User: The target is a bacterial fatty acid kinase subunit A-like middle domain-containing protein.

Target sequence: MIEYKFDTQLLIEGKNLSEDDINEYITKNIEGDCLLAVGDEELIKIHFHTNTPWKVVEYCASLGEIYDIVIENMERQANGLKG

Starting nanobody, numbered sequentially: QVQLVESGGGLVQAGGSLRLSCAASGFIGSIQFVAWFRRAPGKEREFVAAIHWNRDFTFYTDSVKGRFTISRDHAKNTVSLQMNSLRPEDTAVYYCAAKTPGYLSLKPEKYDYWGQGTRVTVSA

Folding the sequences together gives this model.
């Protein structure tokens, strides 16, 4: 029913960040849906639905300082549980 | 192959509300995101809000969070923007835009289909 369980959100603070590079990398390398990577060369917000949220965190951490990291299990939430 | 037609614009006093509608027709199976952009007098188009056509996923620019709500109706092939607590700085021509599959973007040049626009004027 829910194809991608984890709602994965975080901020990346860094230098020379590229929305296009990040969007292309995640699209090619991490399975998921509802991808958003928006911001400027110093701050980018990430939103992605995926079953492998650790891959998102690892990639983003390689680009800069990551924070405001929130990963919620939407399958649990759909069943009335804490995600 | 996709046509978008906006409606619902008009003149309203500050603090008032308007509901914009965007009717989609043609080969709508190819679109994944629908967004509202706006262009104030003398300015470039700016992103307002977007909604994923098939998933429960929306995104808003900071200046409209809590005041604007984007929604969709698959039965009518429409996307709506409910605009509450309107301010004079919300005065603009509002455009509906649609994007093929990929990722959500705030950049107008990433959107493949555009409507003609509907004018919203918010008086003090």
């Amino acid at each position: 029913m829910i194809e991608y369980k984890f709602d994965t959100q975080l901020l990346i603070e860094g230098k020379n960040l590229s929305e296009d590079d990040i969007n292309e990398y995640i699209t090619k390398n991490i399975e998921g849906d509802c991808l958003l990577a928006v911001g400027d060369e110093e701050l980018i917000k990430i939103h992605f639905h995926t079953n492998t949220p650790w891959k998102v965190v690892e990639y983003c951490a390689s680009l800069g300082e990551i924070y405001d990291i929130v990963i919620e299990n939407m399958e649990r939430q759909a069943n009335g549980l804490k995600g | 192959q996709v046509q978008l037609v906006e409606s619902g614009g008009g003149l309203v006093q500050a603090g008032g509300s308007l509901r914009l509608s965007c009717a989609a027709s043609g080969f709508i199976g190819s679109i994944q995101f629908v967004a509202w952009f706006r262009r104030a007098p003398g300015k470039e188009r700016e992103f307002v809000a977007a909604i994923h056509w098939n998933r429960d996923f929306t995104f808003y620019t900071d200046s409209v969070k809590g005041r604007f709500t984007i929604s969709r109706d698959h039965a009518k092939n429409t996307v709506s923007l409910q605009m509450n607590s309107l301010r004079p700085e919300d005065t603009a021509v509002y455009y509906c835009a649609a994007k093929t599959p990929g990722y959500l973007s705030l950049k107008p040049e990433k959107y493949d289909y555009w409507g003609q626009g509907t004018r919203v004027t918010v008086s003090a």

Reply: Every structure and binding effect described here is computed rather than measured.

User: After L106V and K110A, how well does this binder bind?

Reply: Much less well, the prediction says. In the binder's CDR3 loop, Leu106 rests against target Val38, and Lys110 forms a salt bridge with target Asp20. The variant has no reliable placement, perhaps because valine has less reach and alanine has no charge. The starting design stays.

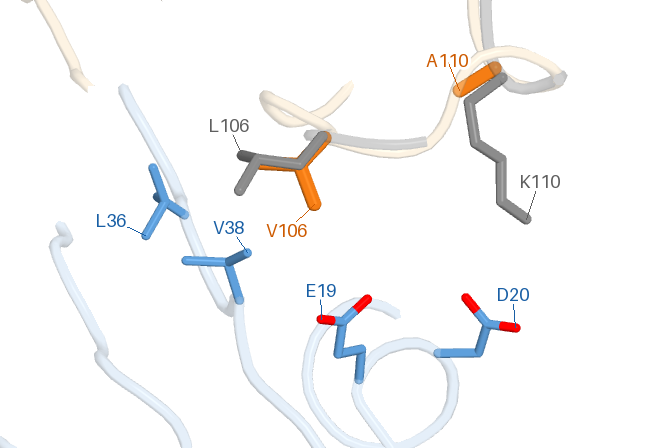
L106V and K110A near target Asp20 and Val38, with old side chains gray, new ones orange and target residues blue. Each close-up shows one of several predicted models, with close polar atoms joined by dashes; the text goes by what most predictions agree on, which may be fewer bonds.

User: Do H52R and F59Y tend to improve or spoil binding?

Reply: They are predicted to spoil it badly. In the binder's CDR2, His52 grazes target Cys34 and Phe59 lies against target Leu36. A long, charged arginine or an added hydroxyl may fit poorly beside these nonpolar residues, but the new contacts are uncertain.

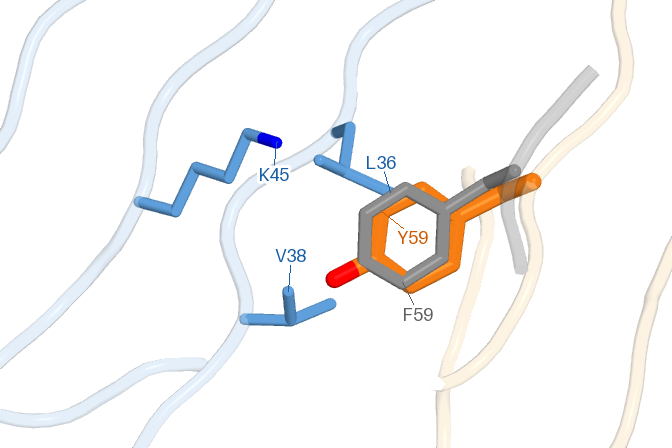
F59Y beside target Leu36, Val38 and Lys45.

User: Is binding enhanced by F57L with F59M?

Reply: No, predicted binding is greatly diminished. Binder Phe57 covers target Cys34 and His47, while binder Phe59 meets target Leu36. Both replacements are hydrophobic, yet no dependable complex emerges, suggesting that the shape of at least one ring matters.

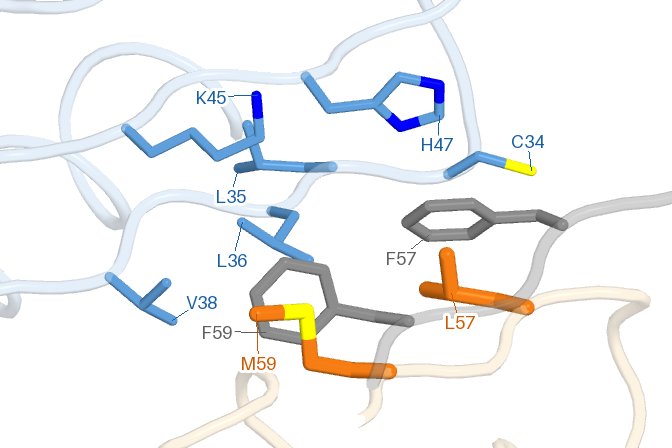
F57L and F59M near target Cys34, Leu36 and His47.

User: Do H52K and R55S strengthen the binder's hold?

Reply: No, the modelled hold gets far weaker. Arg55, in the binder's CDR2, forms salt bridges with target Glu3 and Asp33 and, like binder His52, touches target Cys34. The variant cannot be placed with confidence. Serine cannot make those bridges, and a lysine nearby apparently does not compensate.

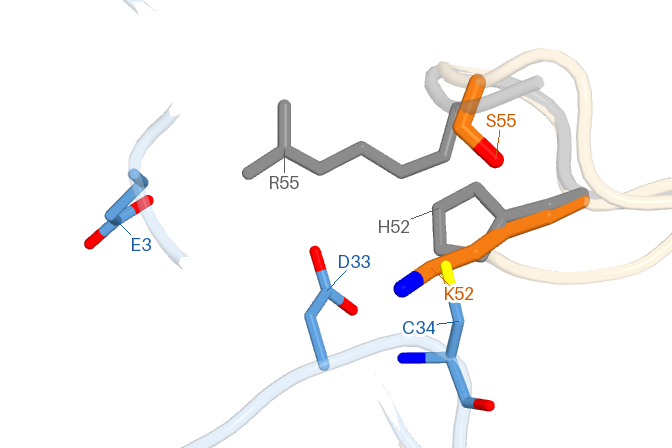
H52K and R55S laid onto the earlier pose, near target Glu3, Asp33 and Cys34.

User: So if I introduce F59E and Y103L, does binding go down?

Reply: Yes, it is predicted to drop sharply. Tyr103, in the binder's CDR3, leans on target Asn23 and Leu35. Leucine offers less surface there, and glutamate would put a charge beside target Leu36. Either could explain why no clear binding arrangement remains.

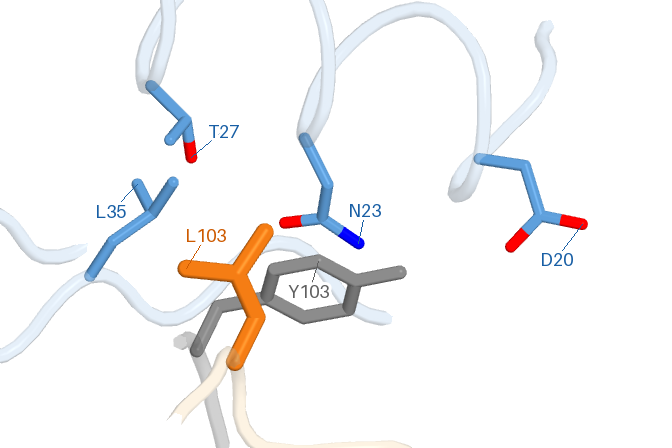
Y103L near target Asn23, Thr27 and Leu35.

User: How well does it bind after Y103S and L104N?

Reply: Far less well, by the prediction. Binder Leu104 makes a backbone-to-backbone hydrogen bond with target Leu35 and nestles against target Leu36. Making it polar while removing the neighboring ring probably strips away hydrophobic contact, though the variant's position is unresolved. The starting design is still the best so far.

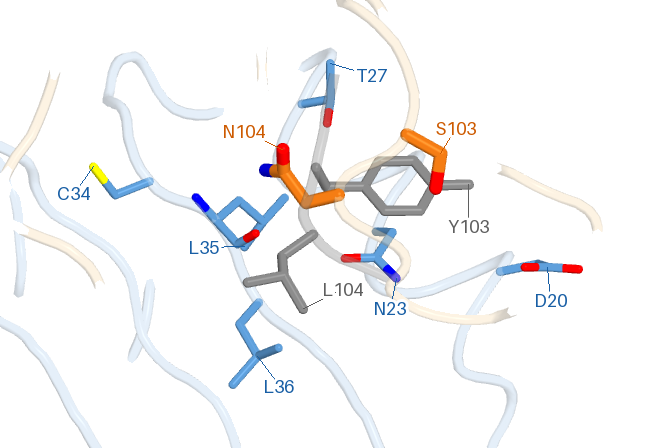
Y103S and L104N laid onto the earlier pose, near target Asn23, Leu35 and Leu36.

User: Do I28T and G102R tend to help or harm binding?

Reply: They are predicted to help, and both carry forward. Binder position 28, in CDR1, has no lasting target contact before or after. Gly102 in CDR3 has none either, but arginine there brushes target Thr27, Gly32, Asp33 and Leu35. Binder His52 also gains a hydrogen bond to target Asp33, and binder Phe57 reaches target Leu36. A positive charge may suit the acidic Asp33, although this step cannot separate the two replacements.

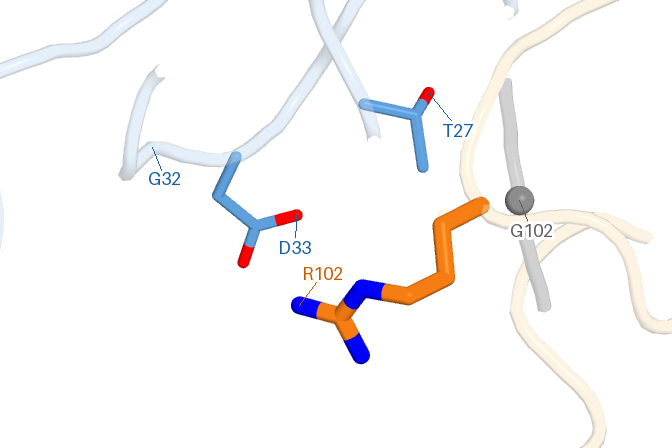
G102R near target Thr27, Gly32 and Asp33.

User: Is that design's binding enhanced by R55S and Y103F?

Reply: No, it is expected to be much diminished. Serine gives up the salt bridges to target Glu3 and Asp33, while phenylalanine keeps the ring that meets target Asn23 and Leu35 but lacks the hydroxyl. The lost charge seems the larger disturbance, but there is no trustworthy structure to inspect.

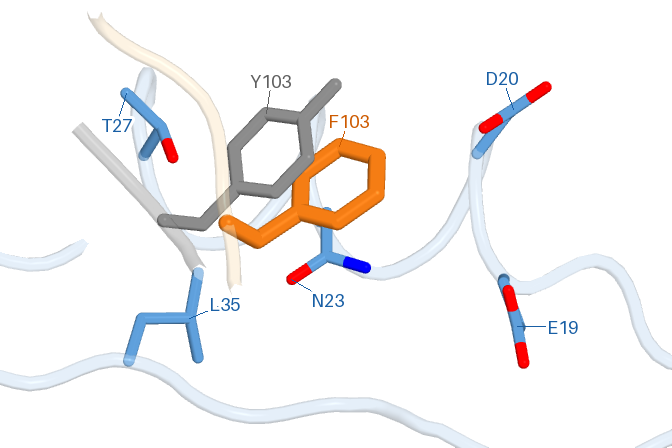
Y103F near target Asn23, Thr27 and Leu35.

User: Do R102D and L104F strengthen its grip?

Reply: No, computed binding gets much weaker. Binder Phe104 keeps the backbone bond to target Leu35 and the contact with Leu36, and adds target Val38. Binder Asp102 grazes target Asp33, Cys34 and Leu35, and binder His52 loses its hydrogen bond. Repulsion between the two aspartates may outweigh the added contact.

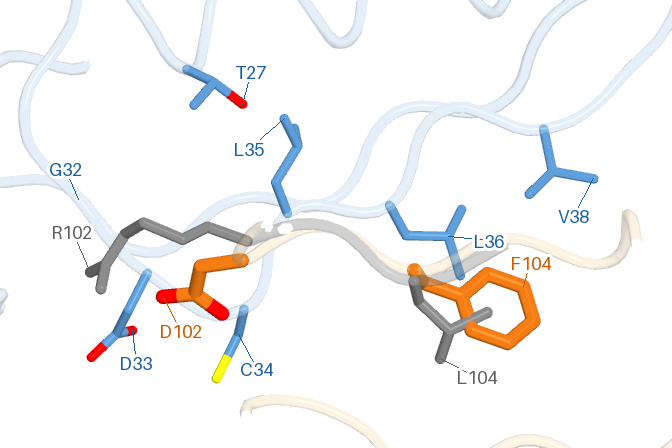
R102D and L104F near target Asp33, Leu35, Leu36 and Val38.

User: If I introduce Q32E and Y103Q, does binding go down?

Reply: Yes, steeply in the prediction. Gln32, in the binder's CDR1, only skims target Asp33, which could repel a glutamate. Y103Q removes the ring lying against target Asn23 and Leu35. Where this variant would sit is unclear.

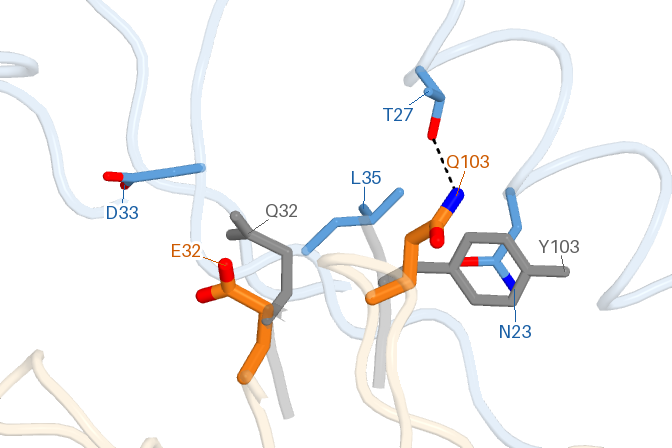
Q32E and Y103Q near target Asn23, Asp33 and Leu35.

User: After L104Y and L106R, how well does it bind?

Reply: It is expected to bind far less well than the best design so far. The two binder leucines cover target Leu36 and Val38. A bulky tyrosine and a charged arginine may be poor matches for that hydrophobic patch, and no convincing fit appears.

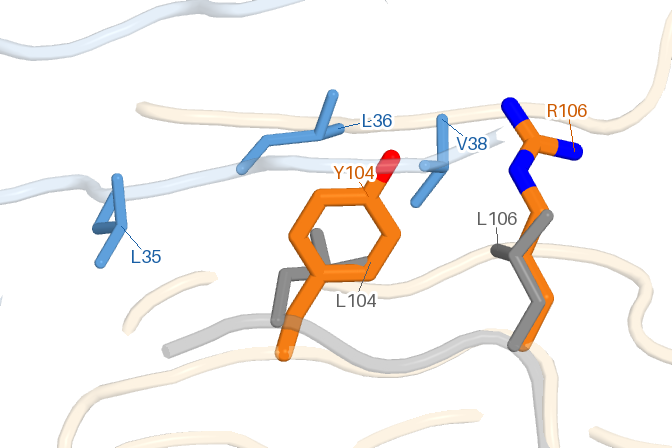
L104Y and L106R laid onto the earlier pose, near target Leu35, Leu36 and Val38.

User: Would Y103Q with K107R improve or spoil binding?

Reply: The pair severely spoils predicted binding. In the best design so far, Lys107 in CDR3 forms salt bridges with target Glu19 and Asp20. Arginine keeps the charge, so losing the ring against target Asn23 and Leu35 is the likelier cause, though the new contacts cannot be established.

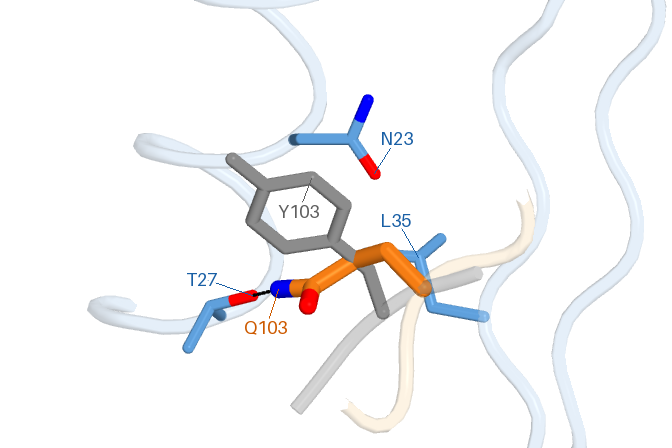
Y103Q beside target Asn23, Thr27 and Leu35.

User: Is binding enhanced by R102S with Y103Q?

Reply: No, modelled binding is strongly diminished. The binder gives up both the arginine's light contacts around target Asp33 and the tyrosine's ring, and finds no well-defined position. Y103Q has now fared badly with three different partners, which points toward the tyrosine without isolating it.

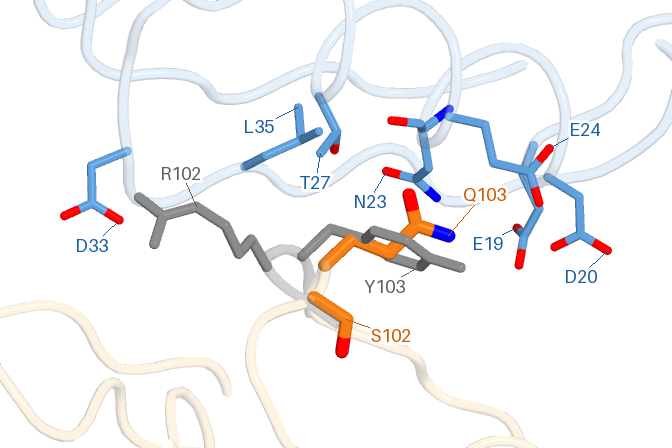
R102S and Y103Q laid onto the earlier pose, near target Asn23, Thr27, Asp33 and Leu35.

User: Do V34M and R55S strengthen the hold on the target?

Reply: No, it is predicted to get far weaker. Binder position 34, in CDR1, makes no persistent contact either way. Binder Ser55 keeps only a faint touch on target Cys34, the salt bridges to target Glu3 and Asp33 disappear, and binder His52 loses its hydrogen bond. Every pairing with R55S fares poorly, suggesting those bridges matter.

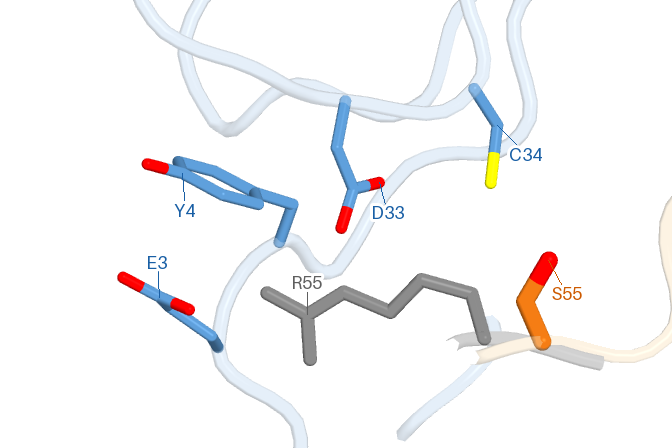
R55S near target Glu3, Asp33 and Cys34.

User: So with F59V and L104V, does binding drop?

Reply: Yes, predicted binding drops, though less drastically. Binder Val104 keeps the backbone bond to target Leu35 and still meets Leu36, but binder Val59 and Phe57 both lose contact with that Leu36. Valine at position 59 is probably too short to stand in for the ring.

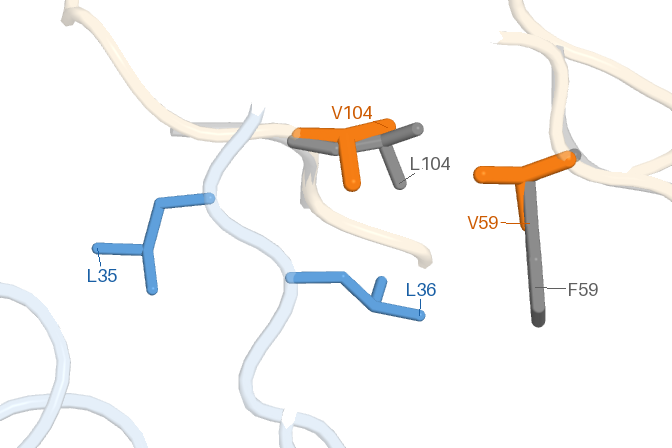
F59V and L104V beside target Leu35 and Leu36.

User: After K99T and P101L, how well does it bind?

Reply: Far better, the prediction says, and both replacements are kept. Neither CDR3 position contacts the target consistently, before or after. Binder Arg102 settles against target Thr27, while binder His52 loses its hydrogen bond to target Asp33, so that bond appears dispensable. The contacts do not explain so large a gain; replacing a rigid proline or a charged lysine may let the loop take a more suitable shape.

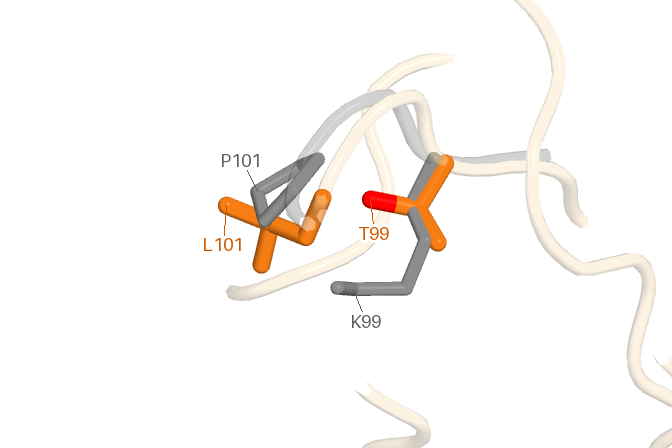
K99T and P101L, with no target residue close enough to be drawn.

User: Do Y103S and L104D tend to improve or spoil that design's binding?

Reply: They are expected to spoil it badly. Serine removes the ring against target Asn23 and Leu35, and aspartate would bring a charge to target Leu36. No credible complex forms, plausibly because this patch needs nonpolar partners.

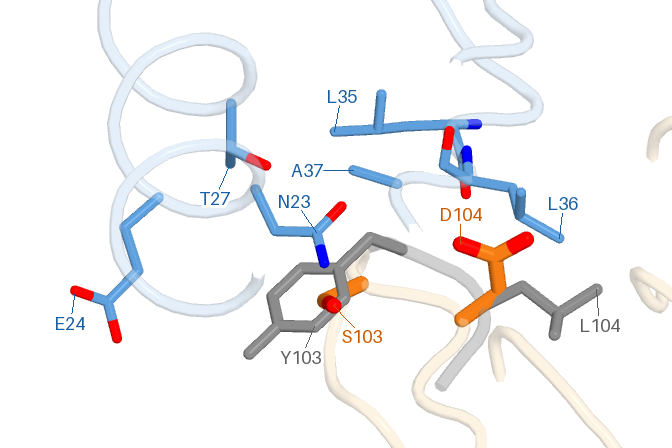
Y103S and L104D laid onto the earlier pose, near target Asn23, Leu35 and Leu36.

User: Which design is best overall?

Reply: The one carrying I28T, K99T, P101L and G102R. It is predicted to bind far better than the start, with a confidently modelled interface.

Its sequence: QVQLVESGGGLVQAGGSLRLSCAASGFTGSIQFVAWFRRAPGKEREFVAAIHWNRDFTFYTDSVKGRFTISRDHAKNTVSLQMNSLRPEDTAVYYCAATTLRYLSLKPEKYDYWGQGTRVTVSA

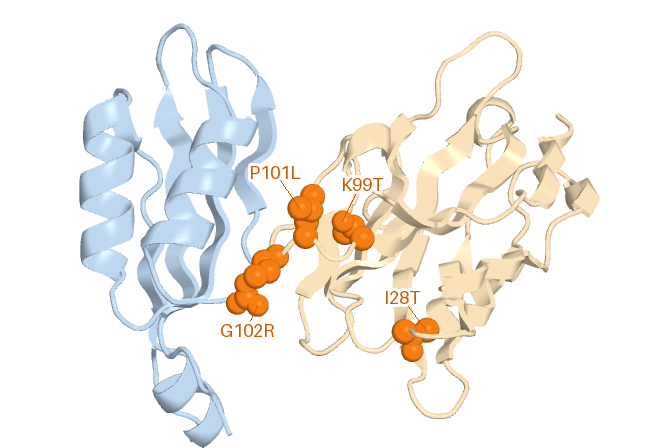
The final complex, with the target pale blue, the binder pale orange and side chains that differ from the start as orange spheres.

User: What does this target want from a binder?

Reply: The predictions favor a hydrophobic center flanked by positive charges. The binder's aromatic Phe57, Phe59 and Tyr103, with Leu104 and Leu106, cover target Cys34, Leu35, Leu36 and Val38, and binder position 104 adds a backbone hydrogen bond. Around them, binder Arg55 pairs with target Glu3 and Asp33, binder Lys107 with target Glu19 and Asp20, and binder Lys110 with that same Asp20.

They also favor binder Arg102 together with Thr28, and Thr99 together with Leu101, so positions outside the direct contacts deserve attention. They disfavor smaller or polar residues in the center, losing binder Arg55, and acidic side chains near target Asp33. Since every step changes two residues, each preference at a single position remains an inference.